# Point mutations in a minibinder against a WbuC cupin protein

The target was a WbuC cupin domain-containing protein from Bacteroidales, classed as a cupin fold metalloprotein. Its binding site consisted mostly of loops, including a long stretch near the C-terminus, with a few residues contributed by strands.

Target sequence: MIIDNIFIEALLEQATKSERRRANYDLRTSDNDLSQRMLNVLLPSTQIPIHRHKETTETVIVLSGRLIEVFYDENGKEYVRYDLCPADGRFGIQVPQGTWHTIIVSEPCIIFESKDGAYHPLNSDDVQVSVK

Starting binder, 64 residues: GRELRIVEISSKYRTADGRDYYVYIGYDVDDDDDRTPYVIVYYPDDDDDDDDDDLIYELYEVNV

In the starting design, binder Glu8, Val23 and Ile25 lay against target Ser124, and binder Pro37 touched target Leu122. Binder Val39, Tyr60 and Val62 gathered around target Pro49, while binder Tyr21 and Val41 met target Val129. All structures and outcomes here were computed, not measured in an experiment. Each trial made one mutation in the binder and was compared with the best design so far.

## Trial 1: Arg35 to Glu

Given Arg35 to Glu, the variant was expected to bind less well than the starting design. The loop arginine had rested against target Tyr119 and Arg28, close to the latter's positive charge. Reversing the charge might have relieved that repulsion, but the variant could not be placed reliably on the target. The packing of the long arginine side chain may have mattered more.

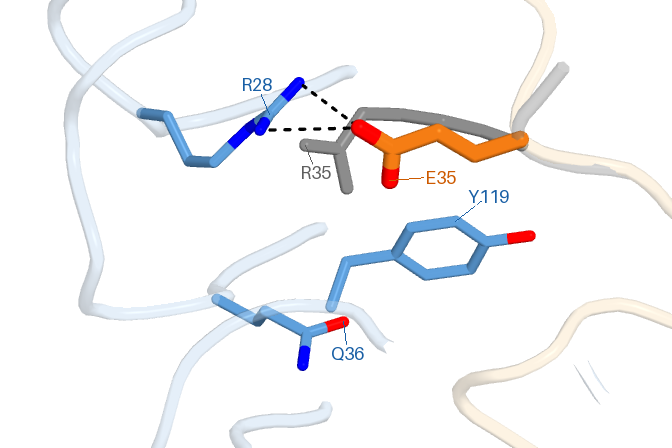
Binder Arg35 to Glu, with the old side chain in gray, the new one in orange and target Arg28, Gln36 and Tyr119 in blue. Dashes in these pictures mark polar contacts in a single prediction; a bond that most other predictions lack is treated as absent in the text.

## Trial 2: Glu58 to Leu

Glu58 to Leu made predicted binding weaker. The glutamate, in the binder's fifth strand, had no consistent contact with the target, and the leucine variant had no well-defined bound position. The contacts did not explain the loss.

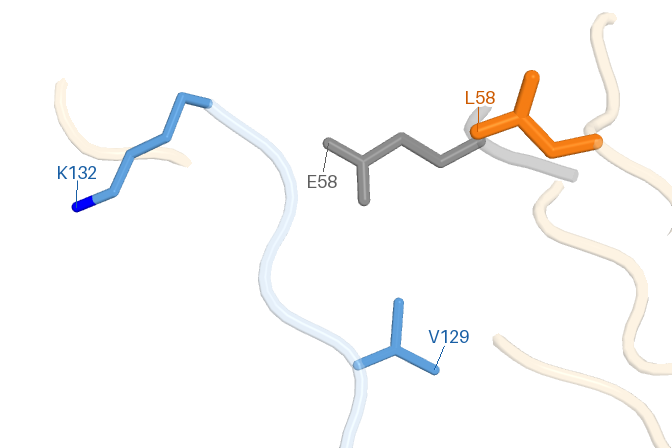
Binder Glu58 to Leu, shown with target Val129 and Lys132.

## Trial 3: Ile25 to Glu

The Ile25 to Glu variant lost a great deal of predicted affinity. From the third strand, the isoleucine had pressed against target Asn123 and Ser124, whereas glutamate gave no dependable complex. A carboxylate is costly to remove from water, so it probably suited this covered position poorly.

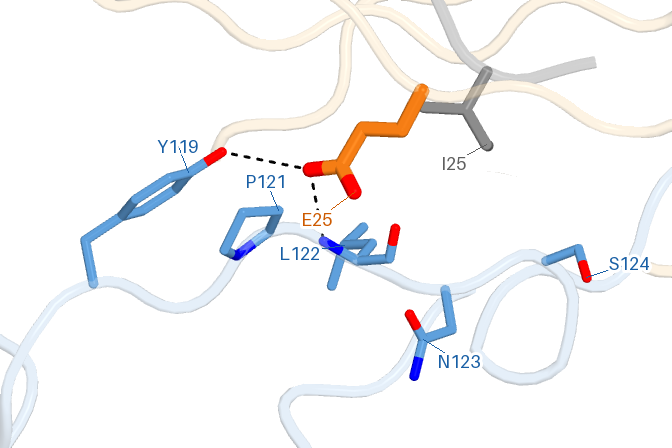
Binder Ile25 to Glu, with target Tyr119 and Pro121 through Ser124.

## Trial 4: Tyr27 to Val

For Tyr27 to Val, the prediction was weakened binding. This third-strand tyrosine had only grazed target Tyr119, Pro121 and Leu122, yet the binder's placement became uncertain with valine. The large ring may have supported neighbouring binder side chains, although its light contacts did not establish a cause.

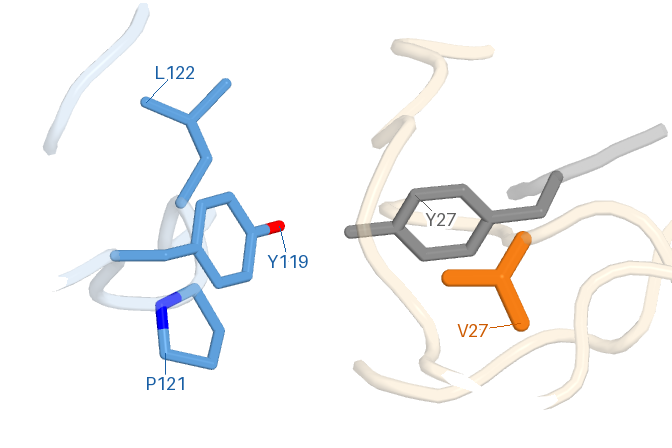
Binder Tyr27 to Val, beside target Tyr119, Pro121 and Leu122.

## Trial 5: Val39 to Tyr

With Val39 changed to Tyr, binding was expected to fall far short of the starting design's. The valine, in the fourth strand, had sat against target Pro49 and Val127, both nonpolar. No reliable bound arrangement emerged for tyrosine, whose ring was probably too large for that space.

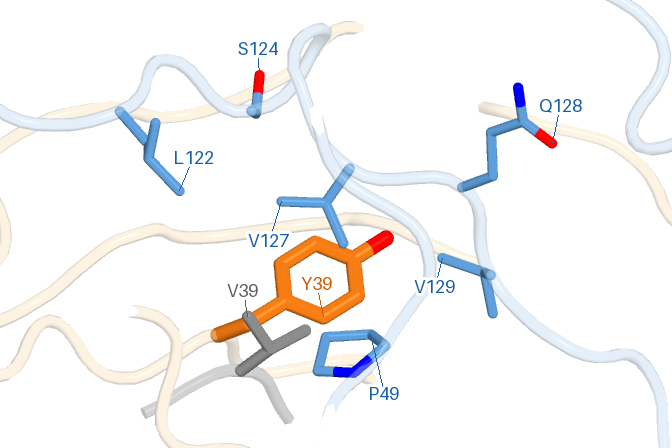
Binder Val39 to Tyr, with target residues including Pro49, Leu122 and Val127.

## Trial 6: Val39 to Ala

Val39 to Ala weakened computed binding and left the binder's position in doubt. A lone methyl group presumably could not reach target Pro49 and Val127 as valine had. Together with the tyrosine result, this suggested a space suited to a side chain of about valine's size.

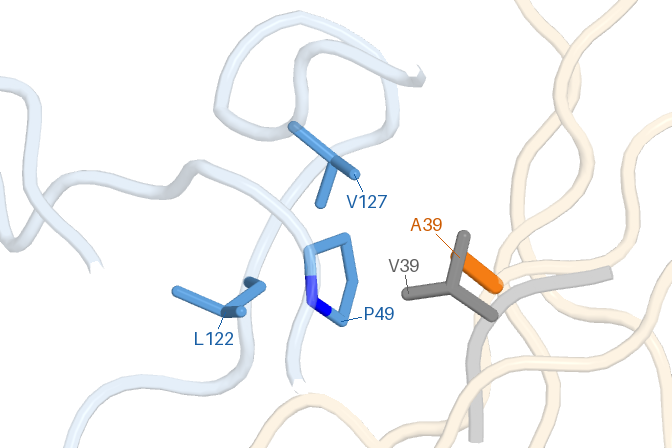
Binder Val39 to Ala, with target Pro49, Leu122 and Val127.

## Trial 7: Tyr21 to Lys

The Tyr21 to Lys variant lost predicted affinity. The third-strand tyrosine had lain against target Val129, and the lysine variant yielded no trustworthy complex. A flexible, charged side chain was likely a poorer partner for valine than a flat ring. The starting design remained the best design so far.

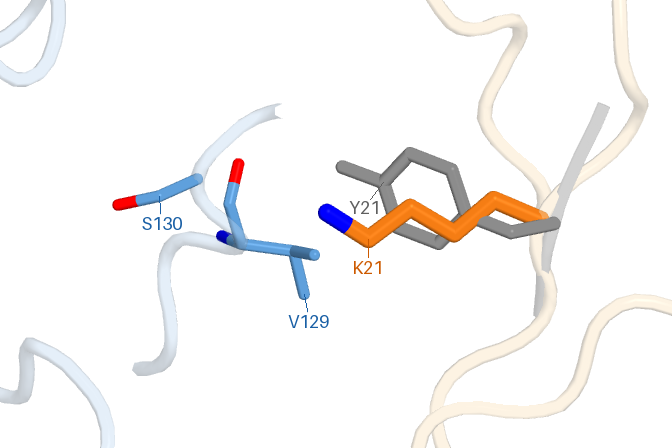
Binder Tyr21 to Lys, with the variant laid onto the earlier design's pose beside target Val129 and Ser130.

## Trial 8: Ile9 to Arg

For Ile9 to Arg, the prediction was improved binding. Neither side chain at this first-strand position made a lasting contact with the target. Elsewhere, binder Thr15 exchanged its packing against target Val131 for target Val129. The benefit may have been indirect, and the contacts did not settle its origin. Arg9 was carried forward.

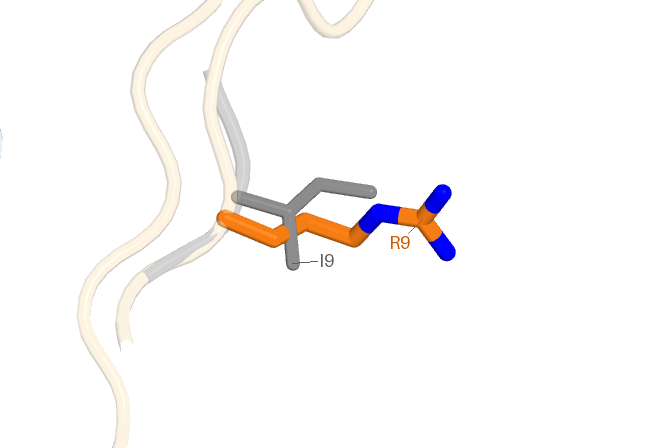
Binder Ile9 to Arg, with no target residue close enough to be drawn.

## Trial 9: Asp17 to Gln

Given Asp17 to Gln, the variant was expected to bind less well than the Arg9 design. The loop aspartate had leaned on target Val131, whereas glutamine only brushed target Lys132. Binder Arg35 gained contact with target Arg28, but binder Thr15, Val23 and Tyr60 lost their packing against target Val129, Val127 and Ile48, respectively. This wider loosening may have accounted for the result.

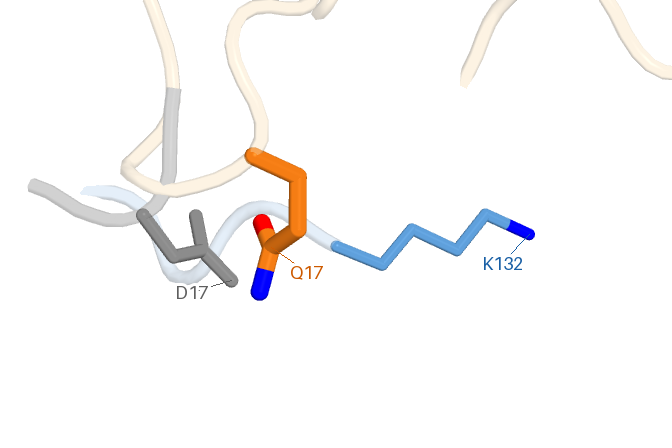
Binder Asp17 to Gln near target Lys132, with the old binder laid onto the new pose.

## Trial 10: Tyr13 to Arg

Tyr13 to Arg made predicted binding stronger. The second-strand tyrosine had scarcely reached target Ser124 and Asp125, while arginine formed hydrogen bonds to the backbone of target Ser124 and Val127. Its long side chain ends in a group rich in hydrogen-bond donors, which probably suited the exposed carbonyls of this loop. Arg13 was kept alongside Arg9.

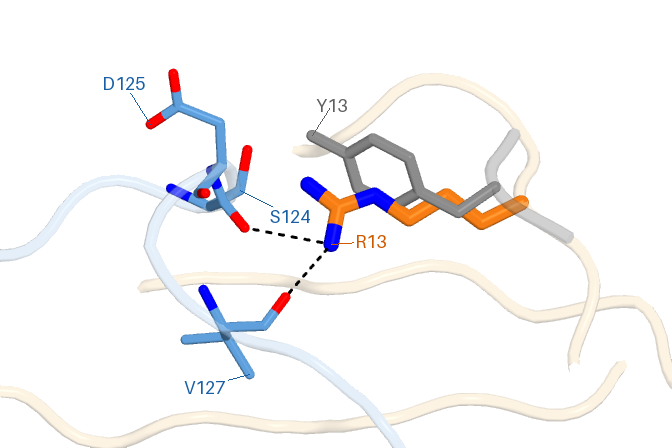
Binder Tyr13 to Arg, with target Ser124, Asp125 and Val127.

## Trial 11: Glu8 to Gly

The Glu8 to Gly variant lost modelled affinity relative to the design carrying Arg9 and Arg13. The first-strand glutamate had packed against target Asn123 and Ser124 and hydrogen-bonded to both the backbone and the side chain of that serine. Glycine kept only a glancing contact with it.

The backbone of binder Arg9 and Ser10 formed new hydrogen bonds to target Ser124, but binder Arg13 lost its bond to that residue's backbone, and binder Tyr60 left target Ile48. The new bonds apparently did not make up the difference.

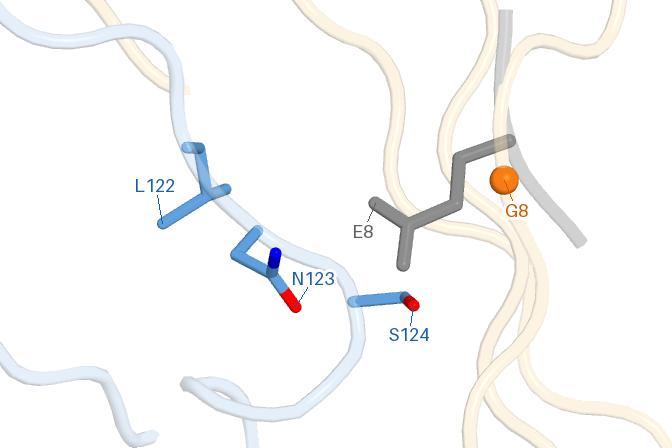
Binder Glu8 to Gly, with target Leu122, Asn123 and Ser124.

## Trial 12: Glu58 to Pro

For Glu58 to Pro, binding was computed to be weaker than in the best design so far. Proline met target Arg20, where glutamate had had no regular partner, and the binder shifted on the target. Binder Ser10 and Tyr21 gained hydrogen bonds to target Ser124 and Val129, respectively. However, binder Arg13 lost its bond to the backbone of target Ser124, and binder Asp34 lost its bond to target Tyr119. Proline lacks a backbone NH and may have distorted the strand, although that would not explain the earlier loss with leucine.

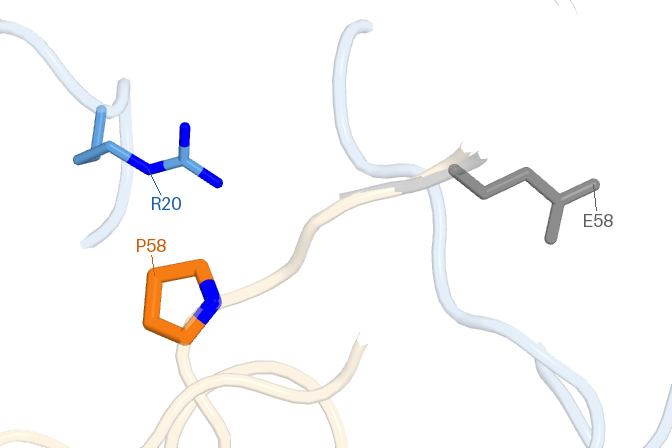
Binder Glu58 to Pro near target Arg20, with the old binder laid onto the new pose.

## Trial 13: Ser10 to Gly

Given Ser10 to Gly, the variant was expected to bind about as well as the best design so far. Both residues at this loop position only skimmed target Ser124, so the binder's hydroxyl seemed to contribute little. Binder Val41 lost contact with target Val129 at no evident cost. The mutation was not carried forward.

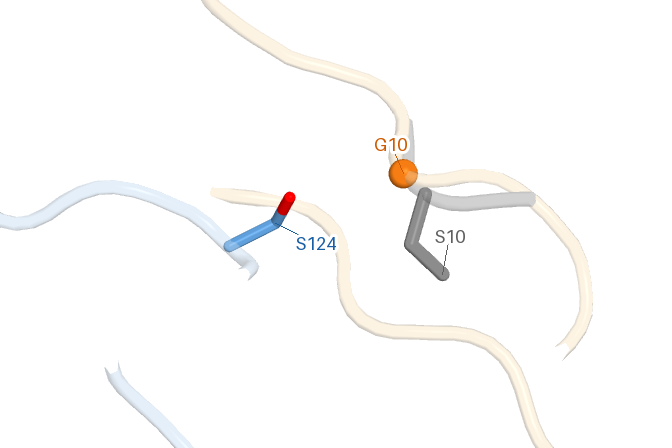
Binder Ser10 to Gly, beside target Ser124.

## Trial 14: Glu8 to Ala

Glu8 to Ala made predicted binding much weaker. Alanine retained only a faint contact with target Ser124 and none of the glutamate's hydrogen bonds. Target Arg22 also lost a salt bridge with binder Glu61 and a hydrogen bond from the backbone of binder Asn63. Binder Ile25 and Val64 gained contacts with target Leu122 and His53, respectively.

Both replacements of binder Glu8 pointed to the value of its polar grip on target Ser124. Glycine may have fared less badly because the neighbouring backbone partly took over that role.

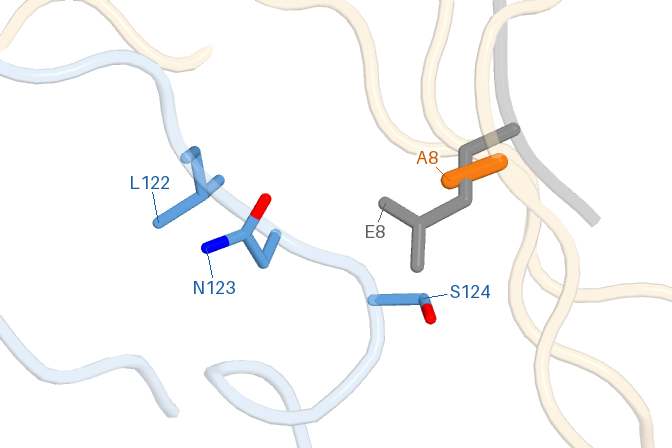
Binder Glu8 to Ala, with target Leu122, Asn123 and Ser124.

## Trial 15: Glu58 to Phe

The Glu58 to Phe variant lost predicted affinity. The ring added only a marginal contact with target Gln47, while the binder's C-terminal Asn63 and Val64 rearranged. They gave up backbone hydrogen bonds to target Arg22, Asn40 and Lys115, and binder Val64 instead engaged target His51, His101 and Ile103. All three nonpolar replacements at position 58 fared worse, suggesting that the glutamate's charge or polarity helped indirectly.

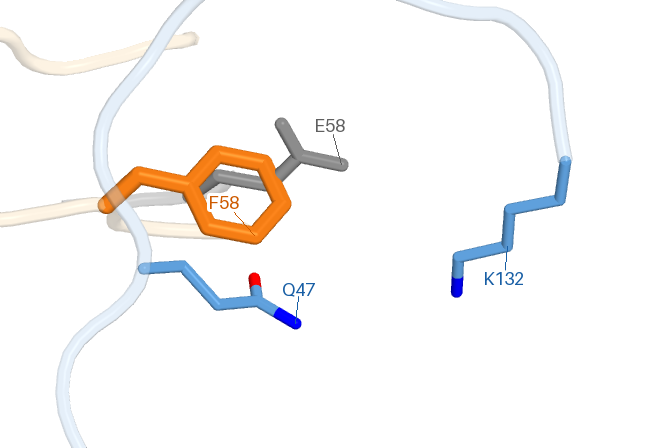
Binder Glu58 to Phe, with target Gln47 and Lys132.

## Trial 16: Val39 to Met

For Val39 to Met, the modelled outcome was weakened binding. Methionine preserved the contacts with target Pro49 and Val127, and binder Val64 gained a backbone hydrogen bond to target His51. Binder Val23, Arg35 and Tyr60, however, came away from target Val127, Tyr119 and Ile48, respectively. The longer side chain may have disturbed the surrounding fit, consistent with the size preference suggested by tyrosine and alanine.

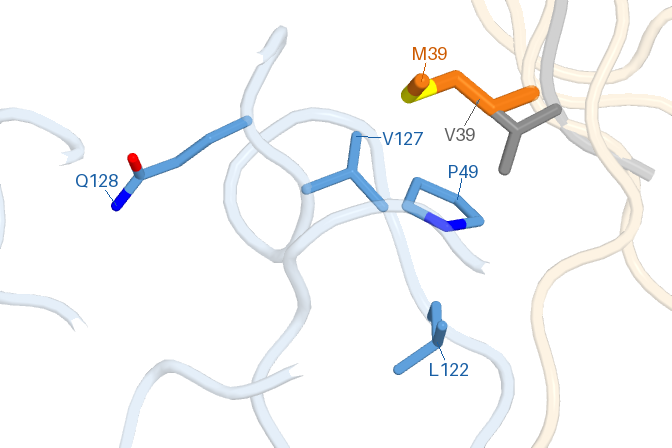
Binder Val39 to Met, with target Pro49, Leu122, Val127 and Gln128.

## Trial 17: Pro37 to Gln

Given Pro37 to Gln, the variant was expected to bind far more strongly than the best design so far. The fourth-strand proline had touched only target Leu122. Glutamine kept that contact, extended to target Pro121 and hydrogen-bonded to the backbone of target Leu122.

Elsewhere, binder Asp17 and Arg19 gained hydrogen bonds to the backbone of target Lys132 and Ser130, respectively, and binder Arg35 gained one to target Gln36. Binder Asp33 no longer sat near the like-charged target Asp31. Binder Val62 lost its packing against target Leu122, and binder Asn63 its bond to target Arg22. The amide's reach and hydrogen bonding probably helped, and removing proline may also have regularized the strand. Gln37 was kept.

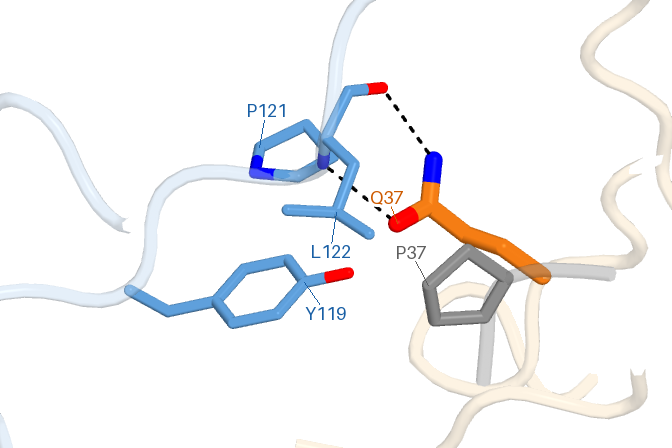
Binder Pro37 to Gln, with target Tyr119, Pro121 and Leu122.

## The final design

The overall best design combined Ile9 to Arg, Tyr13 to Arg and Pro37 to Gln. It was predicted to bind far better than the starting design, and its interface was modelled with confidence.

Final binder sequence: GRELRIVERSSKRRTADGRDYYVYIGYDVDDDDDRTQYVIVYYPDDDDDDDDDDLIYELYEVNV

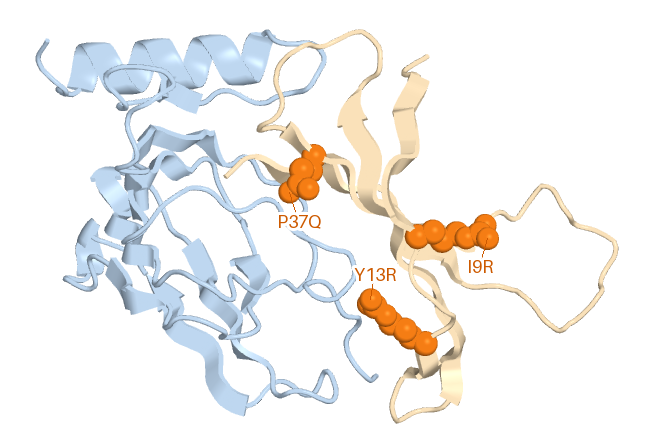
The whole final complex, with the target in pale blue, the binder in pale orange and the side chains that differ from the start as orange spheres.

## What this target wants from a binder

The predictions favored long polar side chains that hydrogen-bonded to the target's C-terminal loop, especially its backbone. Binder Glu8 held target Ser124, binder Arg13 reached target Ser124 and Val127, and binder Gln37 bonded to target Leu122. Farther along, binder Asp17 met target Val131 and Lys132 and was preferred to glutamine.

They also favored closely fitted nonpolar packing: isoleucine at binder position 25 against target Asn123 and Ser124, an aromatic ring at 21 against target Val129, and valine at 39 against target Pro49 and Val127. Binder Arg9, Tyr27 and Glu58 were preferred to the alternatives tried despite little or no direct contact, so such positions could not be assumed free to change.

The changes to avoid, according to the predictions, were placing a charge at binder position 21 or 25, shortening Glu8 or Tyr27, making Val39 larger or smaller, replacing Glu58 with a nonpolar residue, and reversing the charge of binder Arg35 merely because it lay near target Arg28.